The starting design is a 63-residue minibinder modelled against the DNA mismatch repair protein MSH4 from rosids, possibly a single domain of it.

Target: MEDDGRERSSFVIGLIENRAKEVGVAAFDLRLASLHLSQYIETSSSYQNTKTLLHFYDPMVIIVSPNKLAPDGMVGVSELVDRFYFAVKKVVMARSCFDDTKGAVLIKNLAAKEPSALGLDTYYKQYYLCLAAAAATIKWYFQT

Starting design: MTLREEFERELAEIKRKLRAARTPEEVEAVRREKEAFLRRWQQRLGFAFIVWDEVERELAARQ

This is the structural model for those sequences.
């Protein structure tokens, strides 16, 4: 409750995690039409990188996958959002919306460039999570 | 001022320099400044990121 009087940013953030504690992020600024992409491995259960990122962007909406790939649990980033960011609107979008192939196409169309031209110097299959997050986030943007 | 606001203020200064740049050499200097800016912020924040923002769009248009 420490800053509830401050105007929230115009960022919307999509998050998705794989089983290796790798997190893909797409942060889209509704005001500037700016897209920030990040993908990283969380080295501990504290999710320090994700917490720092969420604090930095201060998003108005967080979009997560329902992604209960294991029958016995939720994806850890979704649980993180529930525990520590419960005042932020959480949107759960179907897993099919987190489609890295569609993400690559959307970025190509938006930027008139291949995703590698945005500074993704490695093969885009390696960075599939942030592309998947981008697909979901941009789809949410166009639906609303 | 939040960290994001600090980031955006520094980015706005880079944008101003790009708009004032008239020669290819000046544009390249701005490109290098943007790269250094992003490296500093990645180190400060502790995560890597790629940005497609107004500066990147303008740099691409001037190629």
């Amino acid at each position: 409750m420490e800053d509830d009087g401050r105007e929230r940013s115009s960022f919307v953030i999509g998050l998705i995690e794989n089983r290796a504690k790798e997190v893909g992020v797409a942060a889209f600024d509704l005001r500037l039409a700016s897209l920030h992409l990040s993908q990283y491995i969380e080295t501990s259960s504290s999710y320090q990188n994700t917490k720092t990122l969420l604090h930095f962007y201060d998003p108005m909406v967080i979009i997560v996958s329902p992604n209960k790939l294991a029958p016995d649990g939720m994806v850890g980033v979704s649980e993180l959002v529930d525990r520590f960011y419960f005042a932020v609107k959480k949107v759960v979008m179907a897993r099919s919306c987190f489609d890295d192939t569609k993400g690559a196409v959307l970025i190509k169309n938006l930027a008139a460039k291949e995703p590698s031209a945005l500074g993704l110097d490695t093969y885009y299959k390696q960075y599939y999570l942030c592309l998947a997050a981008a697909a979901a986030t941009i789809k949410w943007y166009f639906q609303t | 001022m939040t960290l994001r606001e600090e980031f955006e203020r520094e980015l706005a200064e880079i944008k101003r320099k790009l708009r004032a740049a008239r020669t290819p050499e000046e544009v390249e200097a701005v490109r290098r400044e943007k790269e250094a800016f992003l490296r500093r912020w990645q180190q400060r924040l502790g995560f890597a990121f790629i940005v497609w923002d107004e500066v990147e769009r303008e740099l691409a248009a001037r190629q």

The binder's short strand pairs with a target strand, I50 and W52 forming backbone hydrogen bonds to the target's L37 and L35. On one side, these residues' side chains reach a nonpolar patch around target A111 and L118. On the other, binder L3, R4, F7, W41 and L45 gather around target F56, while binder F47 rests on target Y40, T52 and L53. All structures and effects described here come from comparing computer predictions, not from measurements.

## Variant 1: helices and a loop edge

L3R + L45I + E54D + R57W is predicted to impair binding severely. Both original leucines touch target F56, and binder R57 hydrogen-bonds to the backbone of target L32 and A33, which tryptophan would struggle to reproduce. Binder E54 only grazes the target. The variant has no reliable placement, so the cause is uncertain.

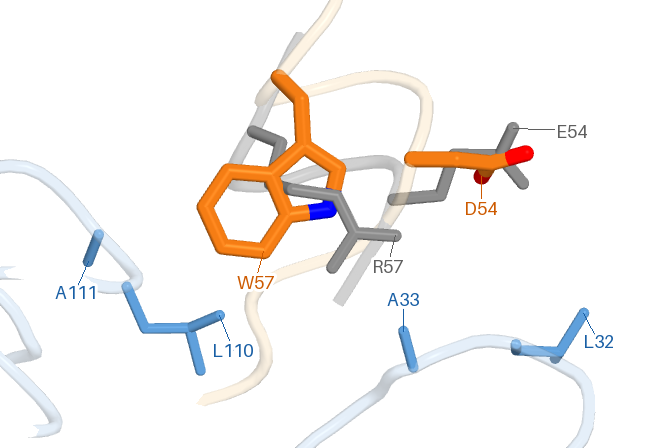
R57W and E54D, overlaid on the earlier pose near target L32, A33 and L110, with old side chains gray, new ones orange and target residues blue. Each close-up shows one of several predicted models, with close polar atoms joined by dashes; some don't hold up in repeat predictions, and the text doesn't count them.

## Variant 2: glutamates in the first helix

With L3E + R4E, computed binding drops sharply, and no dependable pose emerges. In the incumbent, the best design so far, R4 lies against target S9, F11, F56 and Y57 and hydrogen-bonds to the Y57 backbone. Glutamate is shorter and cannot donate that bond, a plausible cause, although binder position 3 changes too.

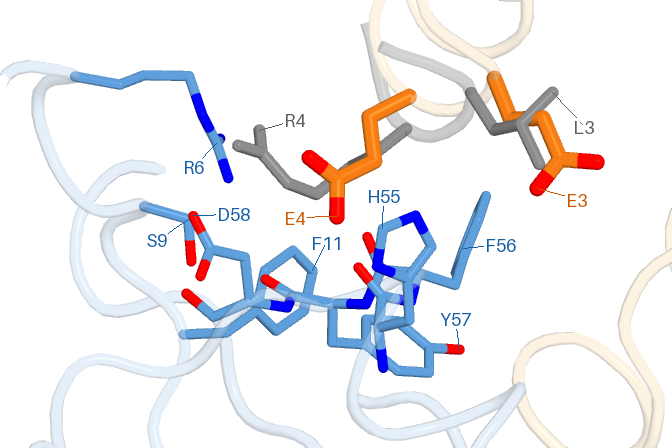
R4E and L3E, overlaid on the earlier pose near target F11, F56 and Y57.

## Variant 3: positions 4 and 8

R4E + E8F is also expected to hurt badly. Phenylalanine would remove the like-charge pairing of binder E8 with target D29, but the variant finds no credible pose. R4E is common to this loss and the previous one, which casts suspicion on it without isolating it.

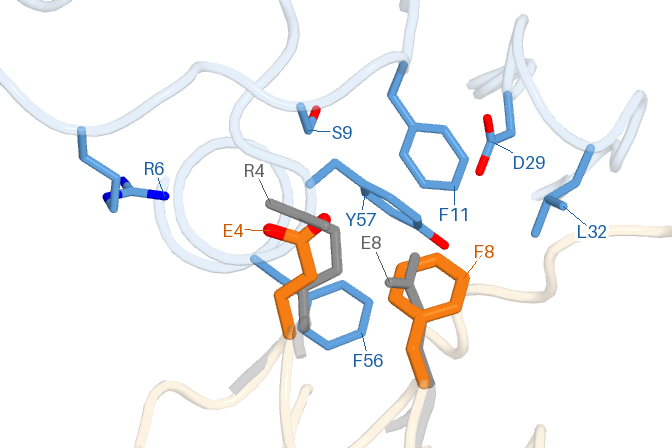
R4E and E8F, overlaid on the earlier pose near target D29, F56 and Y57.

## Variant 4: both ends of the strand

A48Q + D53P brings a large predicted loss. Binder A48 makes a backbone hydrogen bond to target S38, while D53 just brushes target S34. Proline's constrained backbone might distort the strand's exit, or glutamine might fit poorly at its entry. With the placement uncertain, neither idea can be checked.

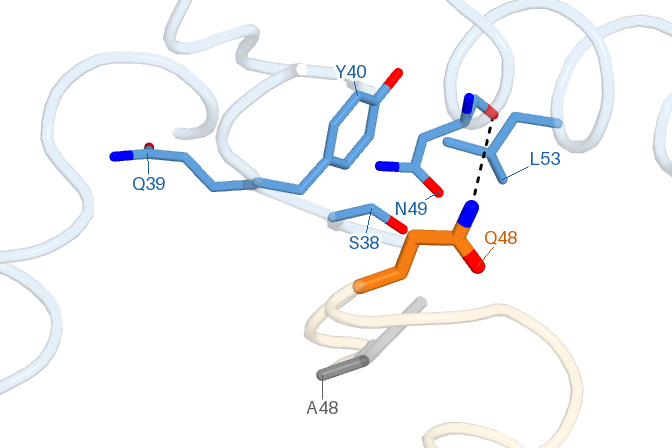
A48Q beside target S38, Y40 and L53.

## Variant 5: aromatics and position 3

Computed binding falls steeply with L3D + F7Y + F49L + W52I. Binder D3 and Y7 keep their predecessors' contacts, and position 49 remains peripheral. I52 preserves the strand pairing, trading target L118 for L37 and I107. The pose shifts, and binder R57 loses its bond to target L32. These modest contact changes do not explain so large a loss.

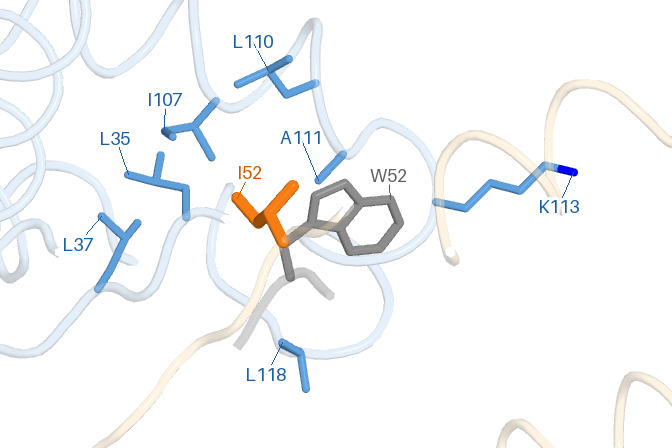
W52I among target L37, I107, A111 and L118.

## Variant 6: positions 48 and 52

A48P + W52I is predicted to improve binding. Binder P48 keeps the backbone bond to target S38 and adds packing against Y40, and its ring may also stiffen the loop. I52, a branched residue well suited to strands, stays paired with target L35 and nestles against I107, L110 and A111. Binder R57 gives up its bond to target L32 but now touches L110. Either swap could drive the gain, and both are carried forward in the new incumbent.

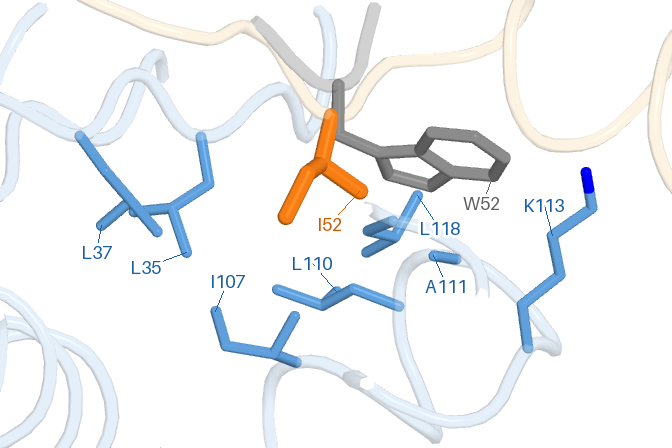
W52I beside target L35, I107, L110 and A111.

## Variant 7: added arginines

L11R + A61R is predicted to be harmful. Neither binder position has a steady target contact beforehand. R11 gains a hydrogen bond to target S34, R61 gains nothing, and binder W41 loses contact with target F56. Perhaps L11 supports the helix packing that positions W41, and the new polar contact cannot compensate.

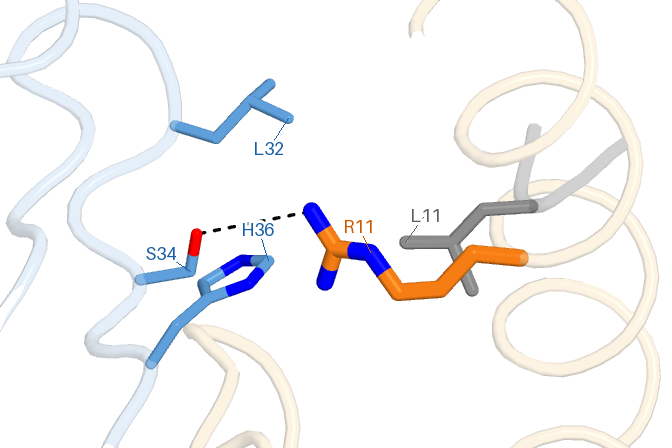
L11R near target L32, S34 and H36.

## Variant 8: positions 34 and 49

K34W + F49L leaves computed binding about the same. Binder position 34 stays clear of the target, and L49, like the phenylalanine, only skims it. Elsewhere, binder D53 gains a hydrogen bond to target S34, while R57 moves its bond from target A33 to the L110 backbone. The incumbent stays.

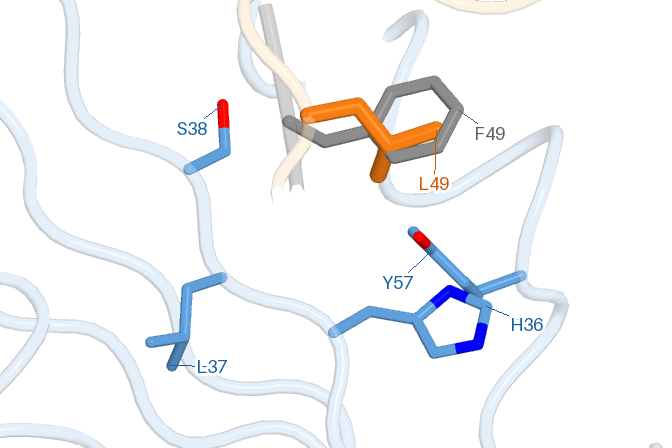
F49L near target H36, L37 and Y57.

## Variant 9: flanking the strand

F49L + D53E is predicted to be harmless, though no help. Binder D53 rests on target S34 in the incumbent, whereas the longer E53 only brushes it. Binder E54 gains a backbone bond to target A33 as R57 loses its own. Two neutral results with F49L suggest that position 49 needs no aromatic ring. Neither swap is kept.

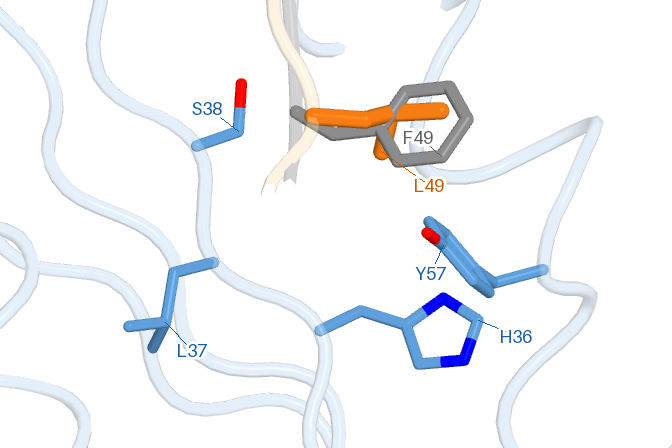
F49L beside target L37, S38 and Y57.

## Variant 10: the strand and its neighbours

L45H + I50A + V51A + R57L causes a major predicted loss, with no trustworthy pose. In the incumbent, I50 and V51 lie against target L37 and H36. Alanine can still make backbone bonds, but offers less packing and favors strands less. Position 45 also becomes more polar beside target F56, and position 57 loses its side-chain hydrogen-bond donors, so several causes are possible.

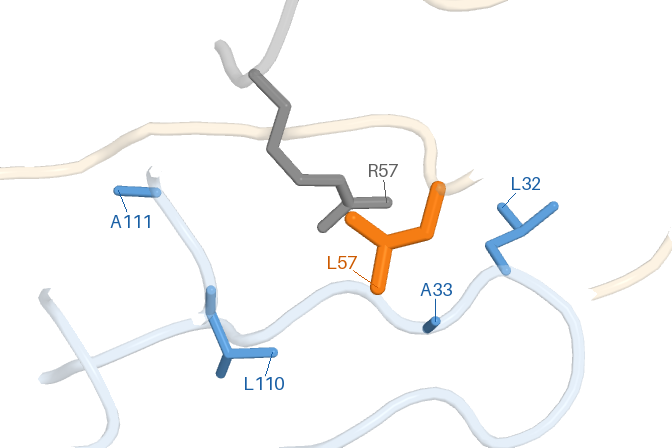
R57L, overlaid on the earlier pose near target A33, L110 and A111.

## Variant 11: around target F56

R4F + F7V + L45I + F47Y is expected to hurt greatly. The swaps remove R4's ability to bond to the backbone of target F56 and Y57, shrink binder F7, reshape L45 and add a hydroxyl to F47. The model cannot place this variant with confidence. Nonpolar character alone appears insufficient here, though no single swap can be blamed.

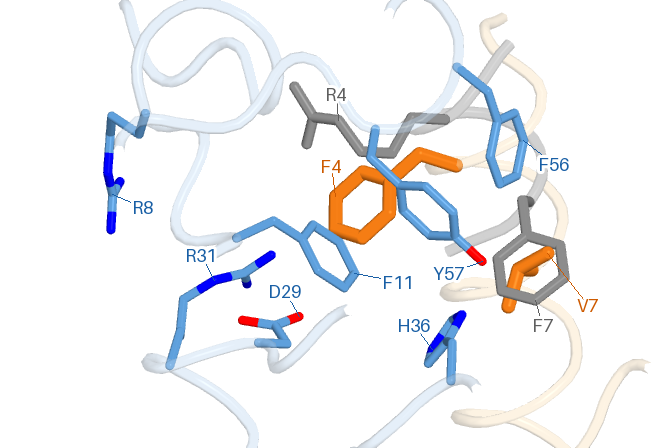
R4F and F7V near target F11, H36, F56 and Y57.

## Variant 12: the periphery

Computed binding goes up with L3D + E28A + F49L + Q63E. Binder D3 still touches target F56, A28 makes no steady contact, and L49 and E63 remain marginal. The clearest changes lie elsewhere: binder E56 forms a salt bridge with target K113, I50 moves from target L37 to L118, and F47 from target Y57 to Y40. No swap can be credited alone, and all four pass into the new incumbent.

This design contains every swap of variant 5 except F7Y. That makes the tyrosine a suspect in the earlier loss, although the backgrounds differ.

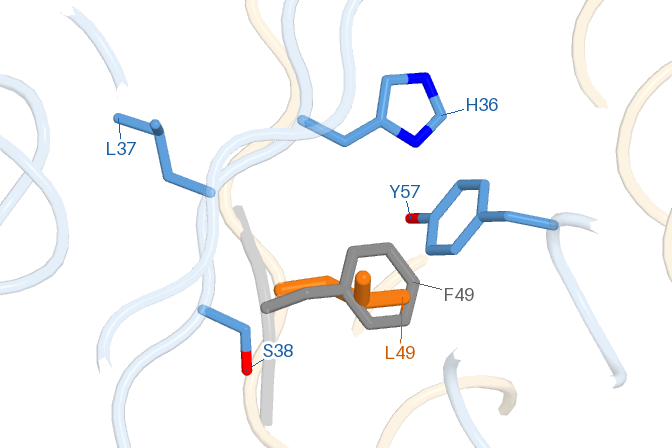
F49L near target H36, L37, S38 and Y57.

## Variant 13: positions 52 and 63

The reversions I52W + E63Q are predicted to impair binding. Binder W52 keeps the strand bond and touches target L110 and A111, but loses I107 and L118. Q63 grazes target K113 as E63 does, yet binder E56 loses its salt bridge to that lysine. Poorer fit of the bulky ring and reduced negative charge near K113 could both contribute.

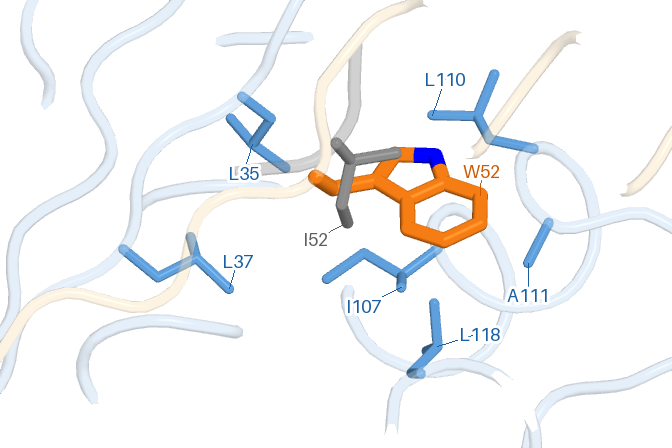
I52W among target I107, L110, A111 and L118.

## Variant 14: branched side chains

R4I + L49V gives a predicted loss. Binder I4 still lies against target F11, F56 and Y57, but the hydrogen bonds to the target backbone vanish. V49 picks up target H36, and binder E8 forms a salt bridge with target R31, without making up the difference. This suggests that arginine's polar tip matters beyond its packing, though binder P48 and I50 also lose contacts.

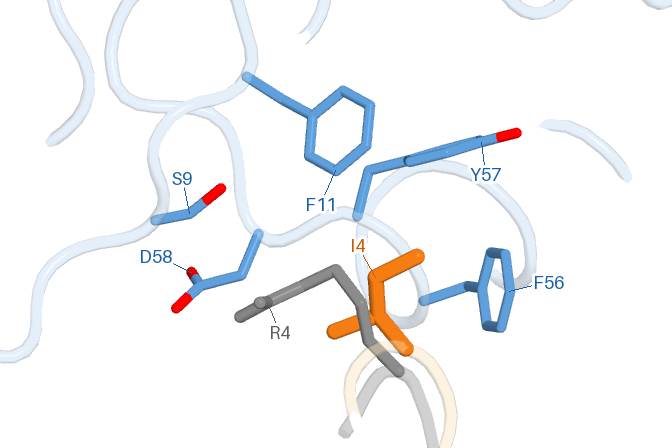
R4I beside target F11, F56 and Y57.

## Variant 15: positions 45 and 47

L45T + F47L is predicted to be very harmful. The smaller, more polar T45 no longer reaches target F56. Binder L47 retains target Y40, T52 and L53 and adds N49, while P48 slips off target Y40 and both I50 and E56 leave target L118. The gap beside F56 is a likely contributor, but leucine may also fill the phenylalanine's space less well.

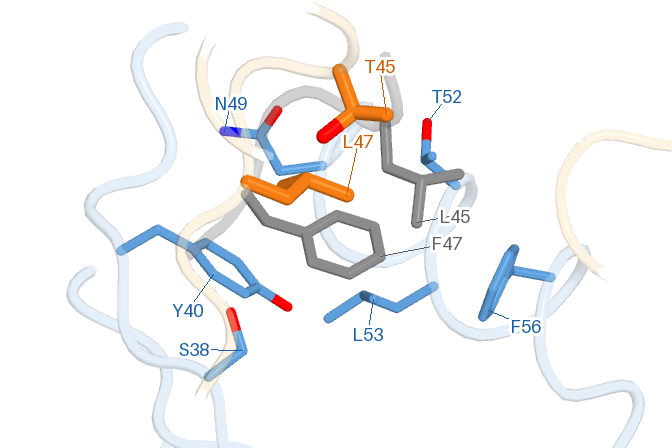
F47L and L45T near target Y40, T52, L53 and F56.

## Variant 16: glycine and proline

F7G + L45P sends computed binding far down. Binder G7 has no side chain to cover target H36 and F56, and P45 also leaves F56. Binder F47 moves onto F56, abandoning target Y40 and L53, and P48 loses its bond to target S38. Both new residues tend to destabilize helices, which may compound the lost packing.

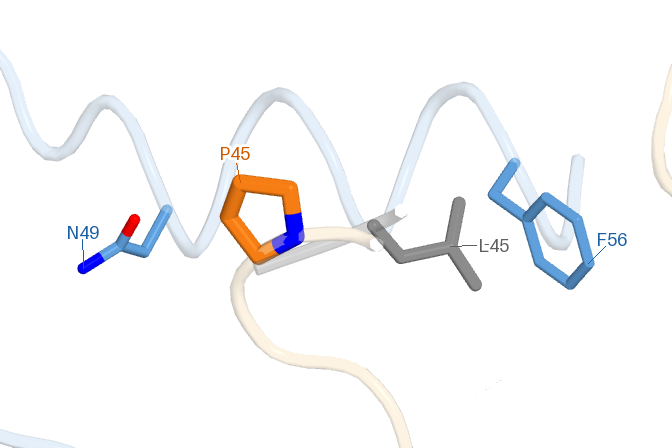
L45P near target N49 and F56.

## Variant 17: charges near target K113

R31N + E63Q is expected to hurt. Binder R31 sits close to the like-charged target K113, so neutralizing it might seem useful. However, the pose shifts: N31 meets target P115, Q63 meets target F142, and binder I50 and I52 both lose target L118. A new salt bridge from binder K34 to target E114 apparently does not repay that packing. E63Q also appears in variant 13's loss, but never alone.

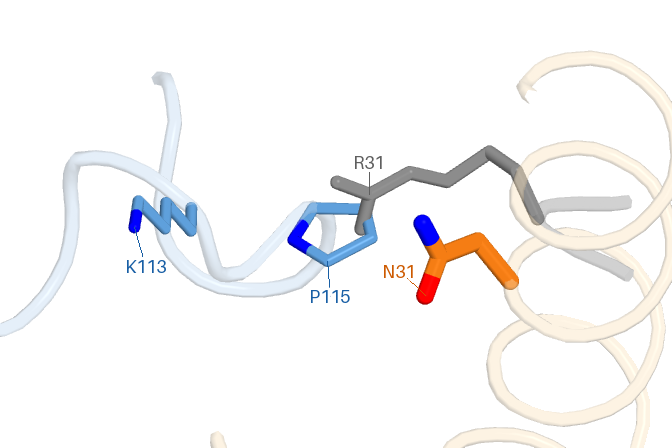
R31N near target K113 and P115.

## What the target wants

The best design overall is variant 12, carrying L3D + E28A + A48P + F49L + W52I + Q63E. Its predicted binding is far better than the start's, and its interface is modelled with confidence.

Final design: MTDREEFERELAEIKRKLRAARTPEEVAAVRREKEAFLRRWQQRLGFPLIVIDEVERELAARE

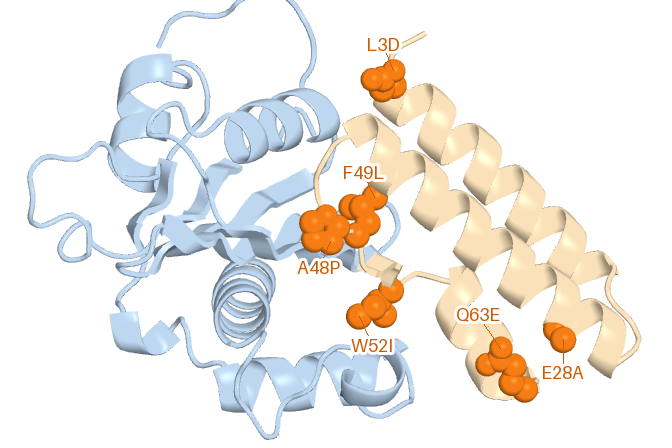
The final complex, with the target pale blue, the binder pale orange and side chains that differ from the start as orange spheres.

The predictions favor a binder strand paired with target L35 and L37, carrying branched nonpolar residues at positions 50 to 52. Isoleucines at 50 and 52 cover the patch around target I107, L110, A111 and L118, and V51 rests on target H36. Proline at binder position 48 suits target Y40, and acidic E56 complements target K113.

Around target F56, they favor keeping binder F7, W41 and L45, with F47 on the neighbouring helix surface and R4 supplying both packing and hydrogen bonds to the target backbone. Binder position 3 tolerates aspartate and position 49 leucine.

Because every variant combines swaps, these preferences remain inferences. The predictions argue against replacing R4, shrinking or adding polarity to the side chains at 7 and 45, trimming the strand to alanine, and gaining peripheral polar contacts at the expense of central packing.